How does an antibody hold a surface where charged side chains sit beside nonpolar patches and exposed backbone? Every polar group it covers gives up water and needs a new partner, while the nonpolar patches call for a matching shape. That is the problem posed by this site of helices, strands and loops on a host cell attachment protein from Alphaproteobacteria.

The target sequence is: MQIPKGATVAVLDGQKLSLFHNTGDEANPSLTAAPTPAIDTDNKSGGVGHPSSSANPADSQQDEDGFTAGIADVLNKRAIEGKLKDLIVVAAPRALGELRKHYHQKLKDVLVGELSKDLTGHTSDDIQKAIAAA

We start from this antibody Fv: VH: EVQLVQSGAEVKKPGASVKVSCKASGYSFTARLMHWVRQAPGQGLEWIGGIIIYKGETFYRRKFQGRVTMTADTSTSTVYMELSSLRSEDTAVYYCARGMFMGGWFYYWGQGTLVTVSS VL: DVQVTQSPSSLSASVGDRVTITCRSSESLLNEDGFNLLSWYLHKPGKAPQLLIYEASFLDSGVPDRFSGSGSGTDFTLTISSLQPEDFATYYCQQGYTLPWTFGQGTKVEIK

Backbone model:
């Protein structure tokens, strides 16, 4: 898929978020890292960060769902405020499934496409190549 | 707000061609796909094909291959579907529909264009 | 091609009834990422189709919560928990797993 000029690319899993802007154009994209917003995870999808149990998979899953719901809140707010022109989401499959539950209509309006891959920690060049190949 | 506005109803004779337009607004036109779906009277919905707008690349259902041509004009944000060698079975309401890349469903639909093929 | 088949072809029901429509696919619609690529549409004469459910179970924005979707793999269900007068329509399932995209034959819901 093509990355529109000025598009936001959100790259996430259940633990990390990276944001990029295409500061190039559609023919010659250039993904420039953008500031990562603070994510409020409390009370988002029934996932509350109550226990500090690192060995409990159920608690870990709720923490990741809460993080993903918090990402949706940030993106939804930006879309509602008209601060997103075009959005591409690159997310690990589980995080993508959770994120979709929280999409506001204004975010869907600007959504170009989704890529179900965990590319957190990858370079902007890797992310760009994966989107272009899709 | 996303809108898909289609051209008006058409009446054609068997063997003619029809070209239906779908003008898009409220989103980045070039970076999306457009699909076409039809419904003949008393029949269900039938997907015809789609176009990847920035590439101009088309993909058609086999039964329409050779009779359908989809094009896009990025300067007017308009997609066209042309269906040739019309038969009475091609009488239908034709819809343009927008989804997204990697999604197999349609969030937005045009209002529909009735094409009537009568001898 | 992947075929999807709806049951029943039509039904009559009263306002307030629970309505269940099934969709069966000739192949599994569960992709490698764990998503079931089936959607449901409502269609009324003279209007464009309206998306109700995507990926088997997610409600589209503005769709009343009396609508729900369930199922996985090859067997899917649309449920209307309490039928309202505005729900008189034809319902279609659609697979988005592989081209060509295909629709079920439709289920006409008539109000007595």
């Amino acid at each position: 898929m093509q990355i529109p000029k000025g598009a936001t690319v959100a790259v996430l899993d259940g633990q990390k978020l990276s944001l990029f802007h295409n500061t190039g154009d559609e023919a010659n994209p250039s993904l420039t890292a953008a500031p990562t917003p603070a994510i409020d995870t409390d009370n988002k999808s029934g996932g509350v960060g109550h226990p500090s149990s690192s060995a409990n998979p159920a608690d870990s899953q709720q923490d990741e769902d809460g993080f993903t719901a918090g990402i949706a809140d940030v993106l939804n707010k930006r879309a509602i405020e008209g601060k997103l022109k075009d959005l591409i989401v690159v997310a690990a499959p589980r995080a993508l499934g959770e994120l979709r539950k929280h999409y506001h209509q204004k975010l869907k309006d600007v959504l170009v496409g989704e890529l179900s891959k965990d590319l957190t920690g990858h370079t902007s060049d890797d992310i760009q190549k994966a989107i272009a190949a899709a | 707000e996303v809108q898909l506005v289609q051209s008006g109803a058409e009446v054609k004779k068997p063997g003619a061609s029809v070209k239906v337009s779908c003008k898009a607004s409220g989103y980045s036109f070039t970076a999306r796909l457009m699909h076409w779906v039809r419904q003949a009277p008393g029949q269900g919905l039938e997907w015809i094909g789609g176009i990847i707008i920035y590439k101009g690349e088309t993909f058609y259902r086999r039964k329409f291959q050779g009779r359908v041509t989809m094009t896009a004009d990025t300067s007017t944000s308009t997609v066209y579907m042309e269906l040739s060698s019309l038969r009475s079975e091609d009488t239908a309401v034709y819809y343009c529909a927008r989804g997204m890349f990697m999604g197999g469903w349609f969030y937005y639909w045009g209002q529909g264009t009735l094409v009537t093929v009568s001898s | 091609d992947v075929q999807v088949t709806q049951s029943p072809s039509s039904l009559s029901a009263s306002v307030g009834d629970r309505v269940t429509i099934t969709c069966r696919s000739s192949e599994s619609l569960l992709n490698e990422d764990g998503f079931n690529l089936l959607s449901w549409y409502l269609h009324k004469p003279g209007k464009a189709p309206q998306l109700l459910i995507y990926e088997a179970s997610f409600l589209d924005s503005g769709v009343p919560d009396r609508f729900s979707g369930s199922g996985s793999g090859t067997d899917f269900t649309l449920t209307i928990s309490s039928l309202q007068p505005e729900d008189f329509a034809t319902y279609y399932c659609q697979q988005g797993y592989t081209l060509p995209w295909t629709f079920g034959q439709g289920t006409k819901v008539e109000i007595k």

All structures and changes in binding here are computed, not measured at the bench. Residues are numbered sequentially along each chain, rather than by an antibody convention. Each variant is compared with the current lead, initially the starting design.

We begin with light-chain F35->M in CDR-L1, which the calculation strongly disfavors. The phenylalanine rests against P93, L96 and G97 on a target helix. Methionine yields no reliable model of the complex, so its contacts are unknown. A flat ring may cover the helix near that glycine better than a flexible chain can.

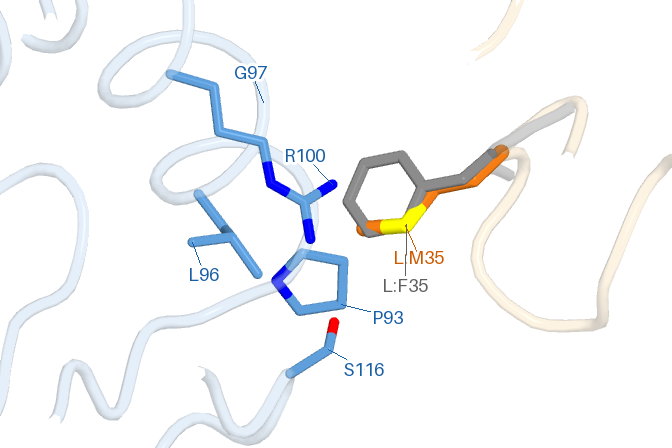
Light-chain F35->M, with the old side chain in gray, the new one in orange, and target residues including P93, L96 and G97 in blue. Only one of the repeated predictions is pictured each time, with dashes for its possible hydrogen bonds; the text follows the consensus of the predictions, so the two can differ.

Heavy-chain M100->I, in CDR-H3, is favored and becomes the current lead. Methionine lies against target L111, G113 and E114. Isoleucine keeps those contacts and adds V112, while neighboring heavy-chain F101 gains a backbone hydrogen bond to target E114. The stiffer, branched side chain plausibly helps the loop settle along the target strand.

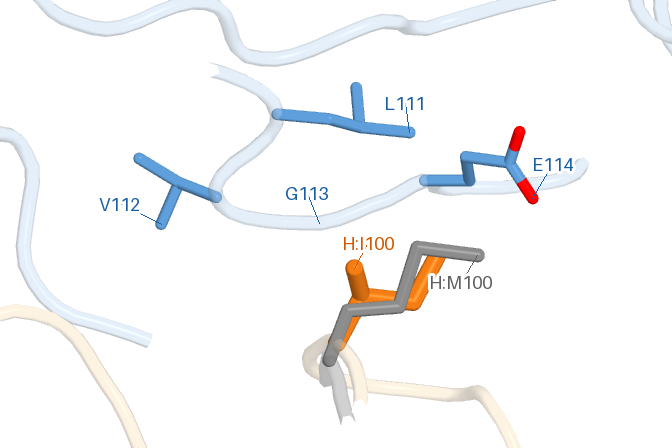
Heavy-chain M100->I beside target L111, V112, G113 and E114.

In CDR-L2, the calculation disfavors light-chain S61->R. Serine hydrogen-bonds to target Q105 and K108. Arginine instead bonds to the backbone of target Y103 and leans on H104, and light-chain F58 loses contact with target R100. The longer side chain seems to overshoot serine's partners.

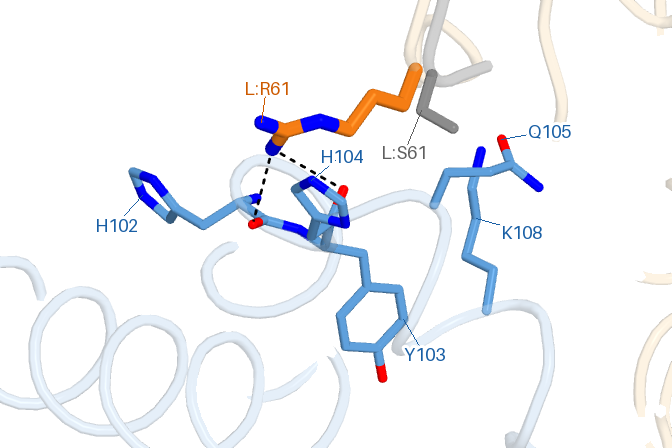
Light-chain S61->R with target Y103, H104, Q105 and K108.

Light-chain S61->K is strongly disfavored. Lysine touches target H104 but replaces none of serine's hydrogen bonds. Farther off, heavy-chain R32 and R98 gain bonds to the target backbone, while heavy-chain I100 comes away from target V112, G113 and E114. This suggests that the whole antibody shifts, at the expense of the strand contacts.

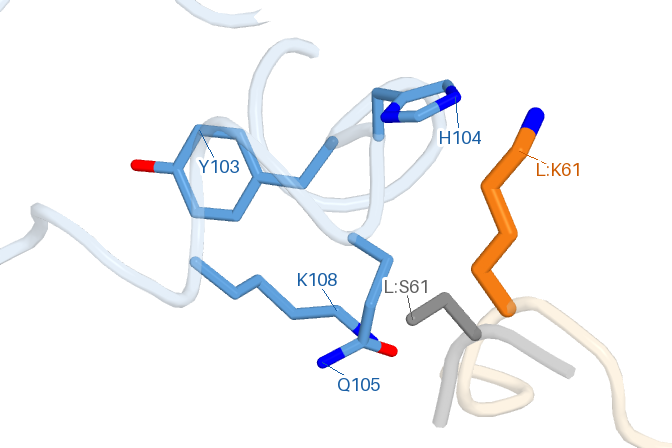
Light-chain S61->K among target Y103, H104, Q105 and K108.

Next door, light-chain D60->G comes out disfavored. Aspartate forms a salt bridge with target K108, whereas glycine hardly reaches it, and light-chain S61 loses its hydrogen bond to the same lysine. The likely cost is a positive charge left without those partners.

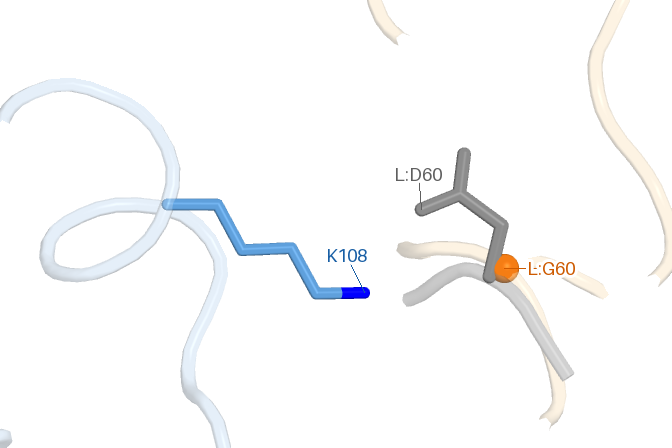
Light-chain D60->G and target K108.

With light-chain D60->T, the variant is heavily disfavored. Threonine cannot supply the charge that aspartate offers target K108, and the modelled complex is too uncertain to interpret. Both replacements point to a need for the carboxylate, though the contacts do not explain why threonine fares worse than glycine.

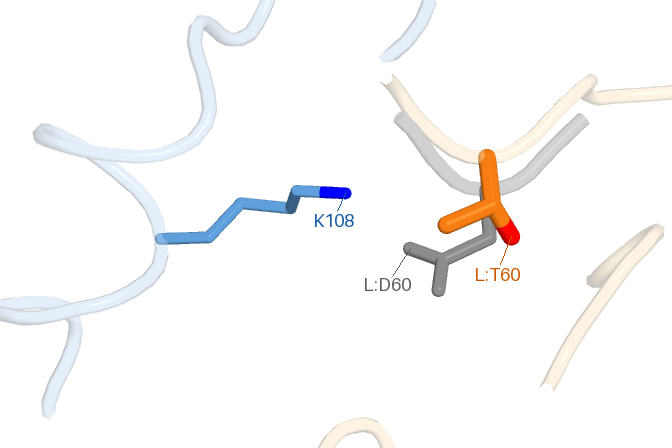
Light-chain D60->T shown with target K108.

Over in CDR-H1, heavy-chain A31->T is disfavored. Alanine and threonine both touch target P4, but the variant loses the hydrogen bond from heavy-chain S28 to target D86. Perhaps the added bulk nudges the loop out of position.

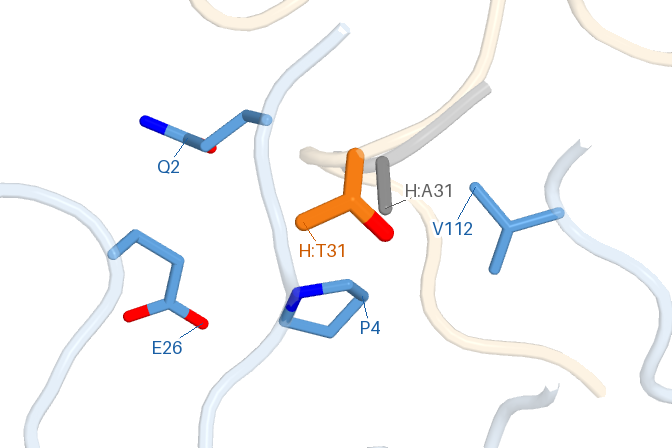
Heavy-chain A31->T near target Q2, P4 and V112.

Heavy-chain R32->Y, in the same loop, is strongly favored, and we carry it forward. Arginine makes a salt bridge with target D86, bonds to the backbone of V110 and L111, and touches V112. Tyrosine gives up D86 and V110, keeps the L111 hydrogen bond, and lies against both L111 and V112.

The surroundings adjust too. Heavy-chain T30 gains a hydrogen bond to target Q2, heavy-chain A31 meets target V112, and light-chain S61 settles against target Q105. Meanwhile, heavy-chain I100 loses target V112, and heavy-chain F101 and M102 lose contacts with target E114. One reading is that covering this nonpolar patch with a ring is worth more than a salt bridge that must compete with water.

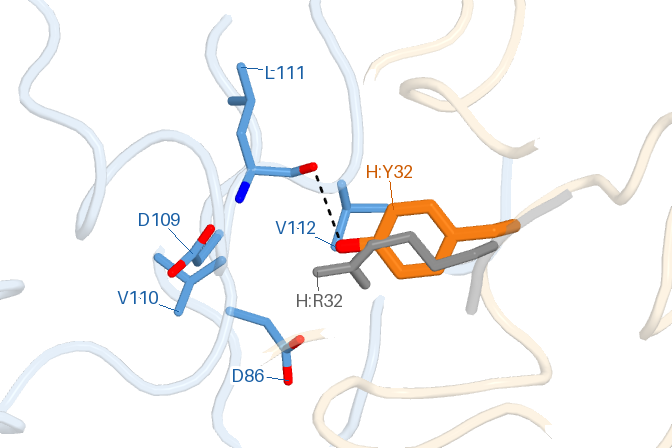
Heavy-chain R32->Y with target D86, V110, L111 and V112.

Back in CDR-H3, the calculation strongly disfavors heavy-chain Y107->F. Either ring sits against target K108. Heavy-chain Y108 gains a bond to the backbone of target D109, and heavy-chain T30 loses its bond to target Q2. These small changes do not explain why removing a hydroxyl costs so much.

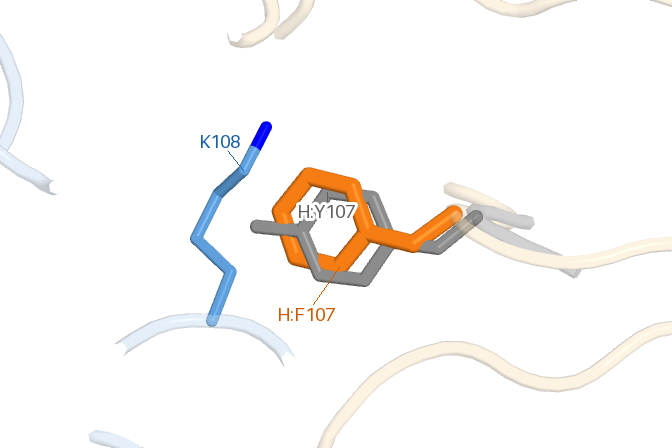
Heavy-chain Y107->F beside target K108.

Heavy-chain Y54->N, in CDR-H2, is disfavored by a wide margin. Tyrosine rests on target Q2, and asparagine hydrogen-bonds to it instead. Heavy-chain T30 loses its own bond to that glutamine, while light-chain F35 and S61 lose packing against target G97 and Q105, respectively. A small polar group appears to be a poor substitute for the ring's broad surface.

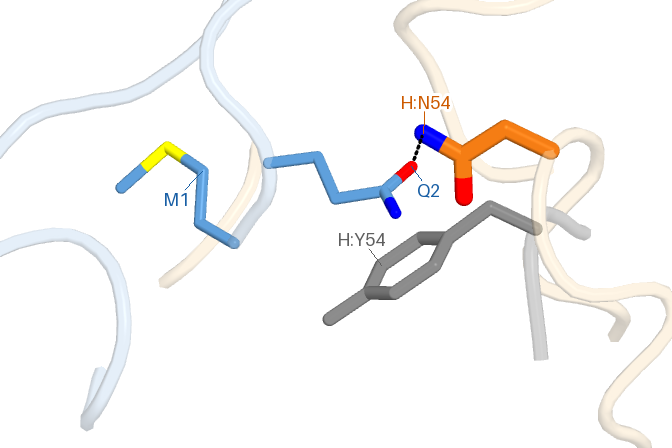
Heavy-chain Y54->N with target M1 and Q2.

The variant carrying heavy-chain I100->Y is strongly disfavored. In the current lead, isoleucine touches target L111, G113 and E114. Tyrosine keeps L111 but exchanges the strand residues for K108. Taken with methionine, this suggests that a compact aliphatic side chain fits along the strand, while a large ring must point elsewhere.

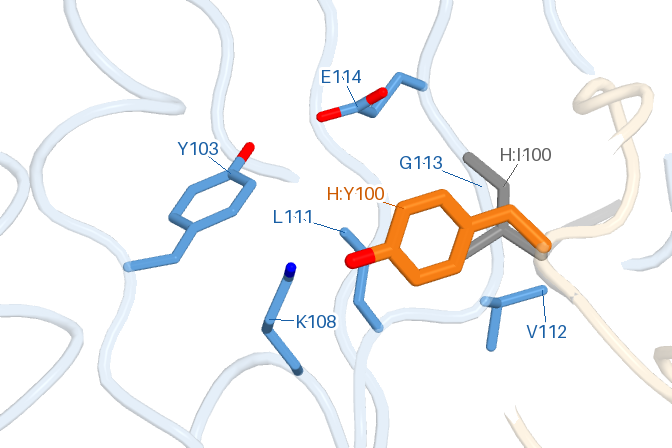
Heavy-chain I100->Y among target K108, L111, G113 and E114.

One residue along, the calculation favors heavy-chain F101->W, which joins the current lead. Like phenylalanine, tryptophan contacts target M1 and pairs backbone to backbone with V112. It also hydrogen-bonds to the backbone of target A134. Heavy-chain I100 regains target V112, although heavy-chain T30 loses its bond to target Q2. The benefit may come from the indole, which preserves aromatic packing and adds a hydrogen-bond donor.

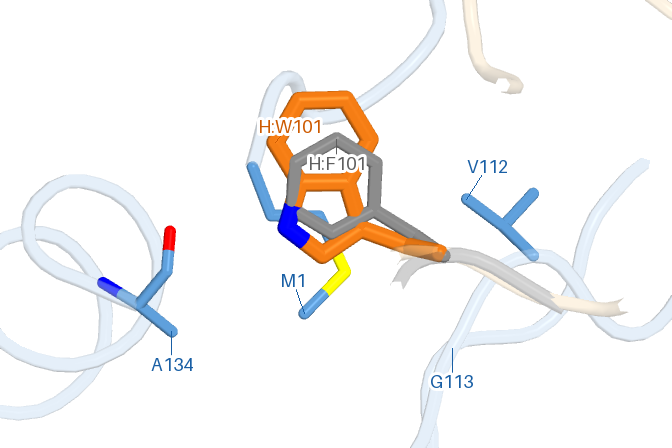
Heavy-chain F101->W with target M1, V112, G113 and A134.

Returning to CDR-L2, we find light-chain S61->E disfavored. Serine now both touches and hydrogen-bonds to target Q105. Glutamate lies against H104 and Q105 without that bond. Since long side chains of either charge fare worse here, size and hydrogen-bond geometry probably matter more than charge.

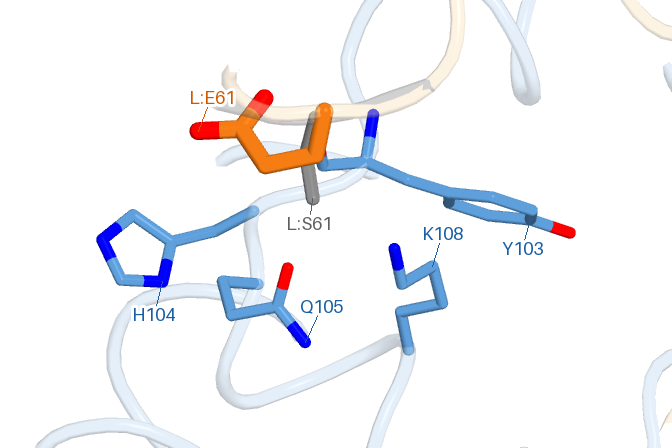
Light-chain S61->E near target H104 and Q105.

Light-chain S61->T is neither favored nor disfavored, so serine stays. Threonine preserves the interactions with target Q105, touches Y103 and bonds to K108, which heavy-chain Y108 now also contacts. The extra contacts bring no clear gain, consistent with a small hydroxyl-bearing residue being sufficient.

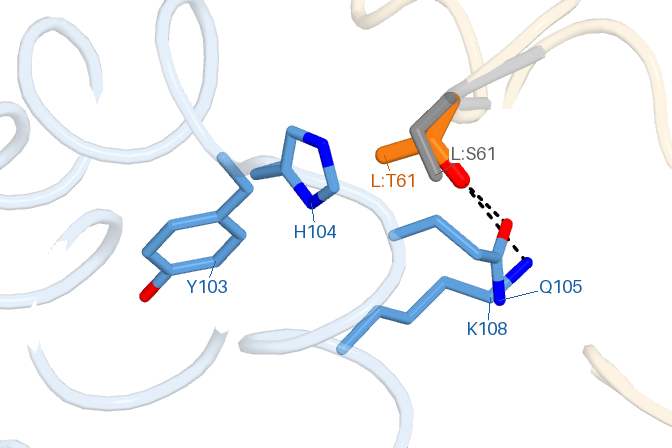
Light-chain S61->T with target Y103, Q105 and K108.

Also in CDR-L2, light-chain F58->A is disfavored by the calculation. Phenylalanine covers target G97 and R100, whereas alanine makes no consistent contact. Heavy-chain Y108 and light-chain Y54 gain bonds to the target backbone, but heavy-chain W101 loses its bond to target A134. The new bonds apparently cannot make up for uncovering the helix.

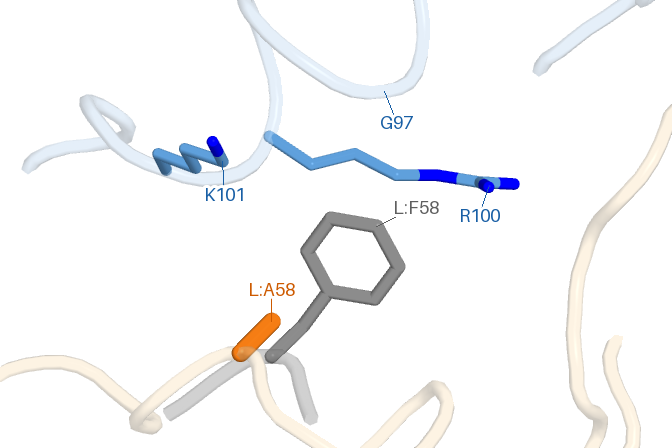
Light-chain F58->A beside target G97, R100 and K101.

The best design overall therefore combines heavy-chain M100->I, R32->Y and F101->W with an unchanged light chain. The calculation strongly favors it over the start and models its interface with confidence.

Its sequence is: VH: EVQLVQSGAEVKKPGASVKVSCKASGYSFTAYLMHWVRQAPGQGLEWIGGIIIYKGETFYRRKFQGRVTMTADTSTSTVYMELSSLRSEDTAVYYCARGIWMGGWFYYWGQGTLVTVSS VL: DVQVTQSPSSLSASVGDRVTITCRSSESLLNEDGFNLLSWYLHKPGKAPQLLIYEASFLDSGVPDRFSGSGSGTDFTLTISSLQPEDFATYYCQQGYTLPWTFGQGTKVEIK

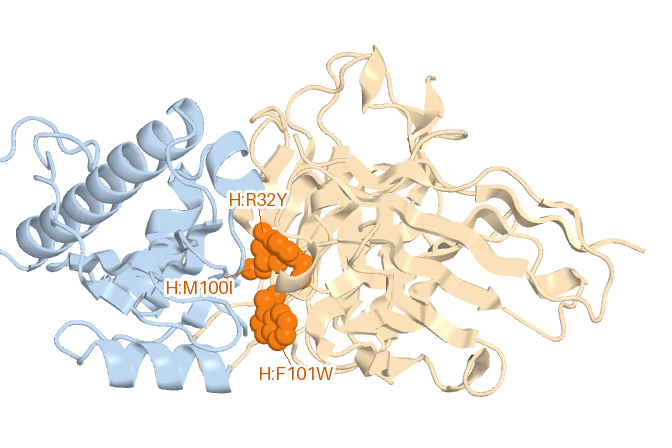
The whole final complex, with the target in pale blue, the antibody in pale orange, and side chains that differ from the start as orange spheres.

So what does this target want from a binder? Along target L111 to E114, the predictions favor nonpolar packing combined with hydrogen bonds to the backbone. That means tyrosine at heavy-chain 32, a compact isoleucine at heavy-chain 100, and tryptophan at heavy-chain 101, which also reaches target M1 and A134. They favor aromatic rings at light-chain 35 and 58 over the helix around target G97, and tyrosines at heavy-chain 54 and 107 against target Q2 and K108, respectively.

Among the polar contacts, they favor aspartate at light-chain 60 opposite target K108, and serine or threonine at light-chain 61 beside target Q105. Light-chain E55 also pairs with target R100 in the model, though no variant tests it. The changes predicted to weaken binding are long charged side chains at light-chain 61, extra bulk at heavy-chain 31 or 100, and removal of the contacting rings, the light-chain 60 carboxylate or the heavy-chain 107 hydroxyl.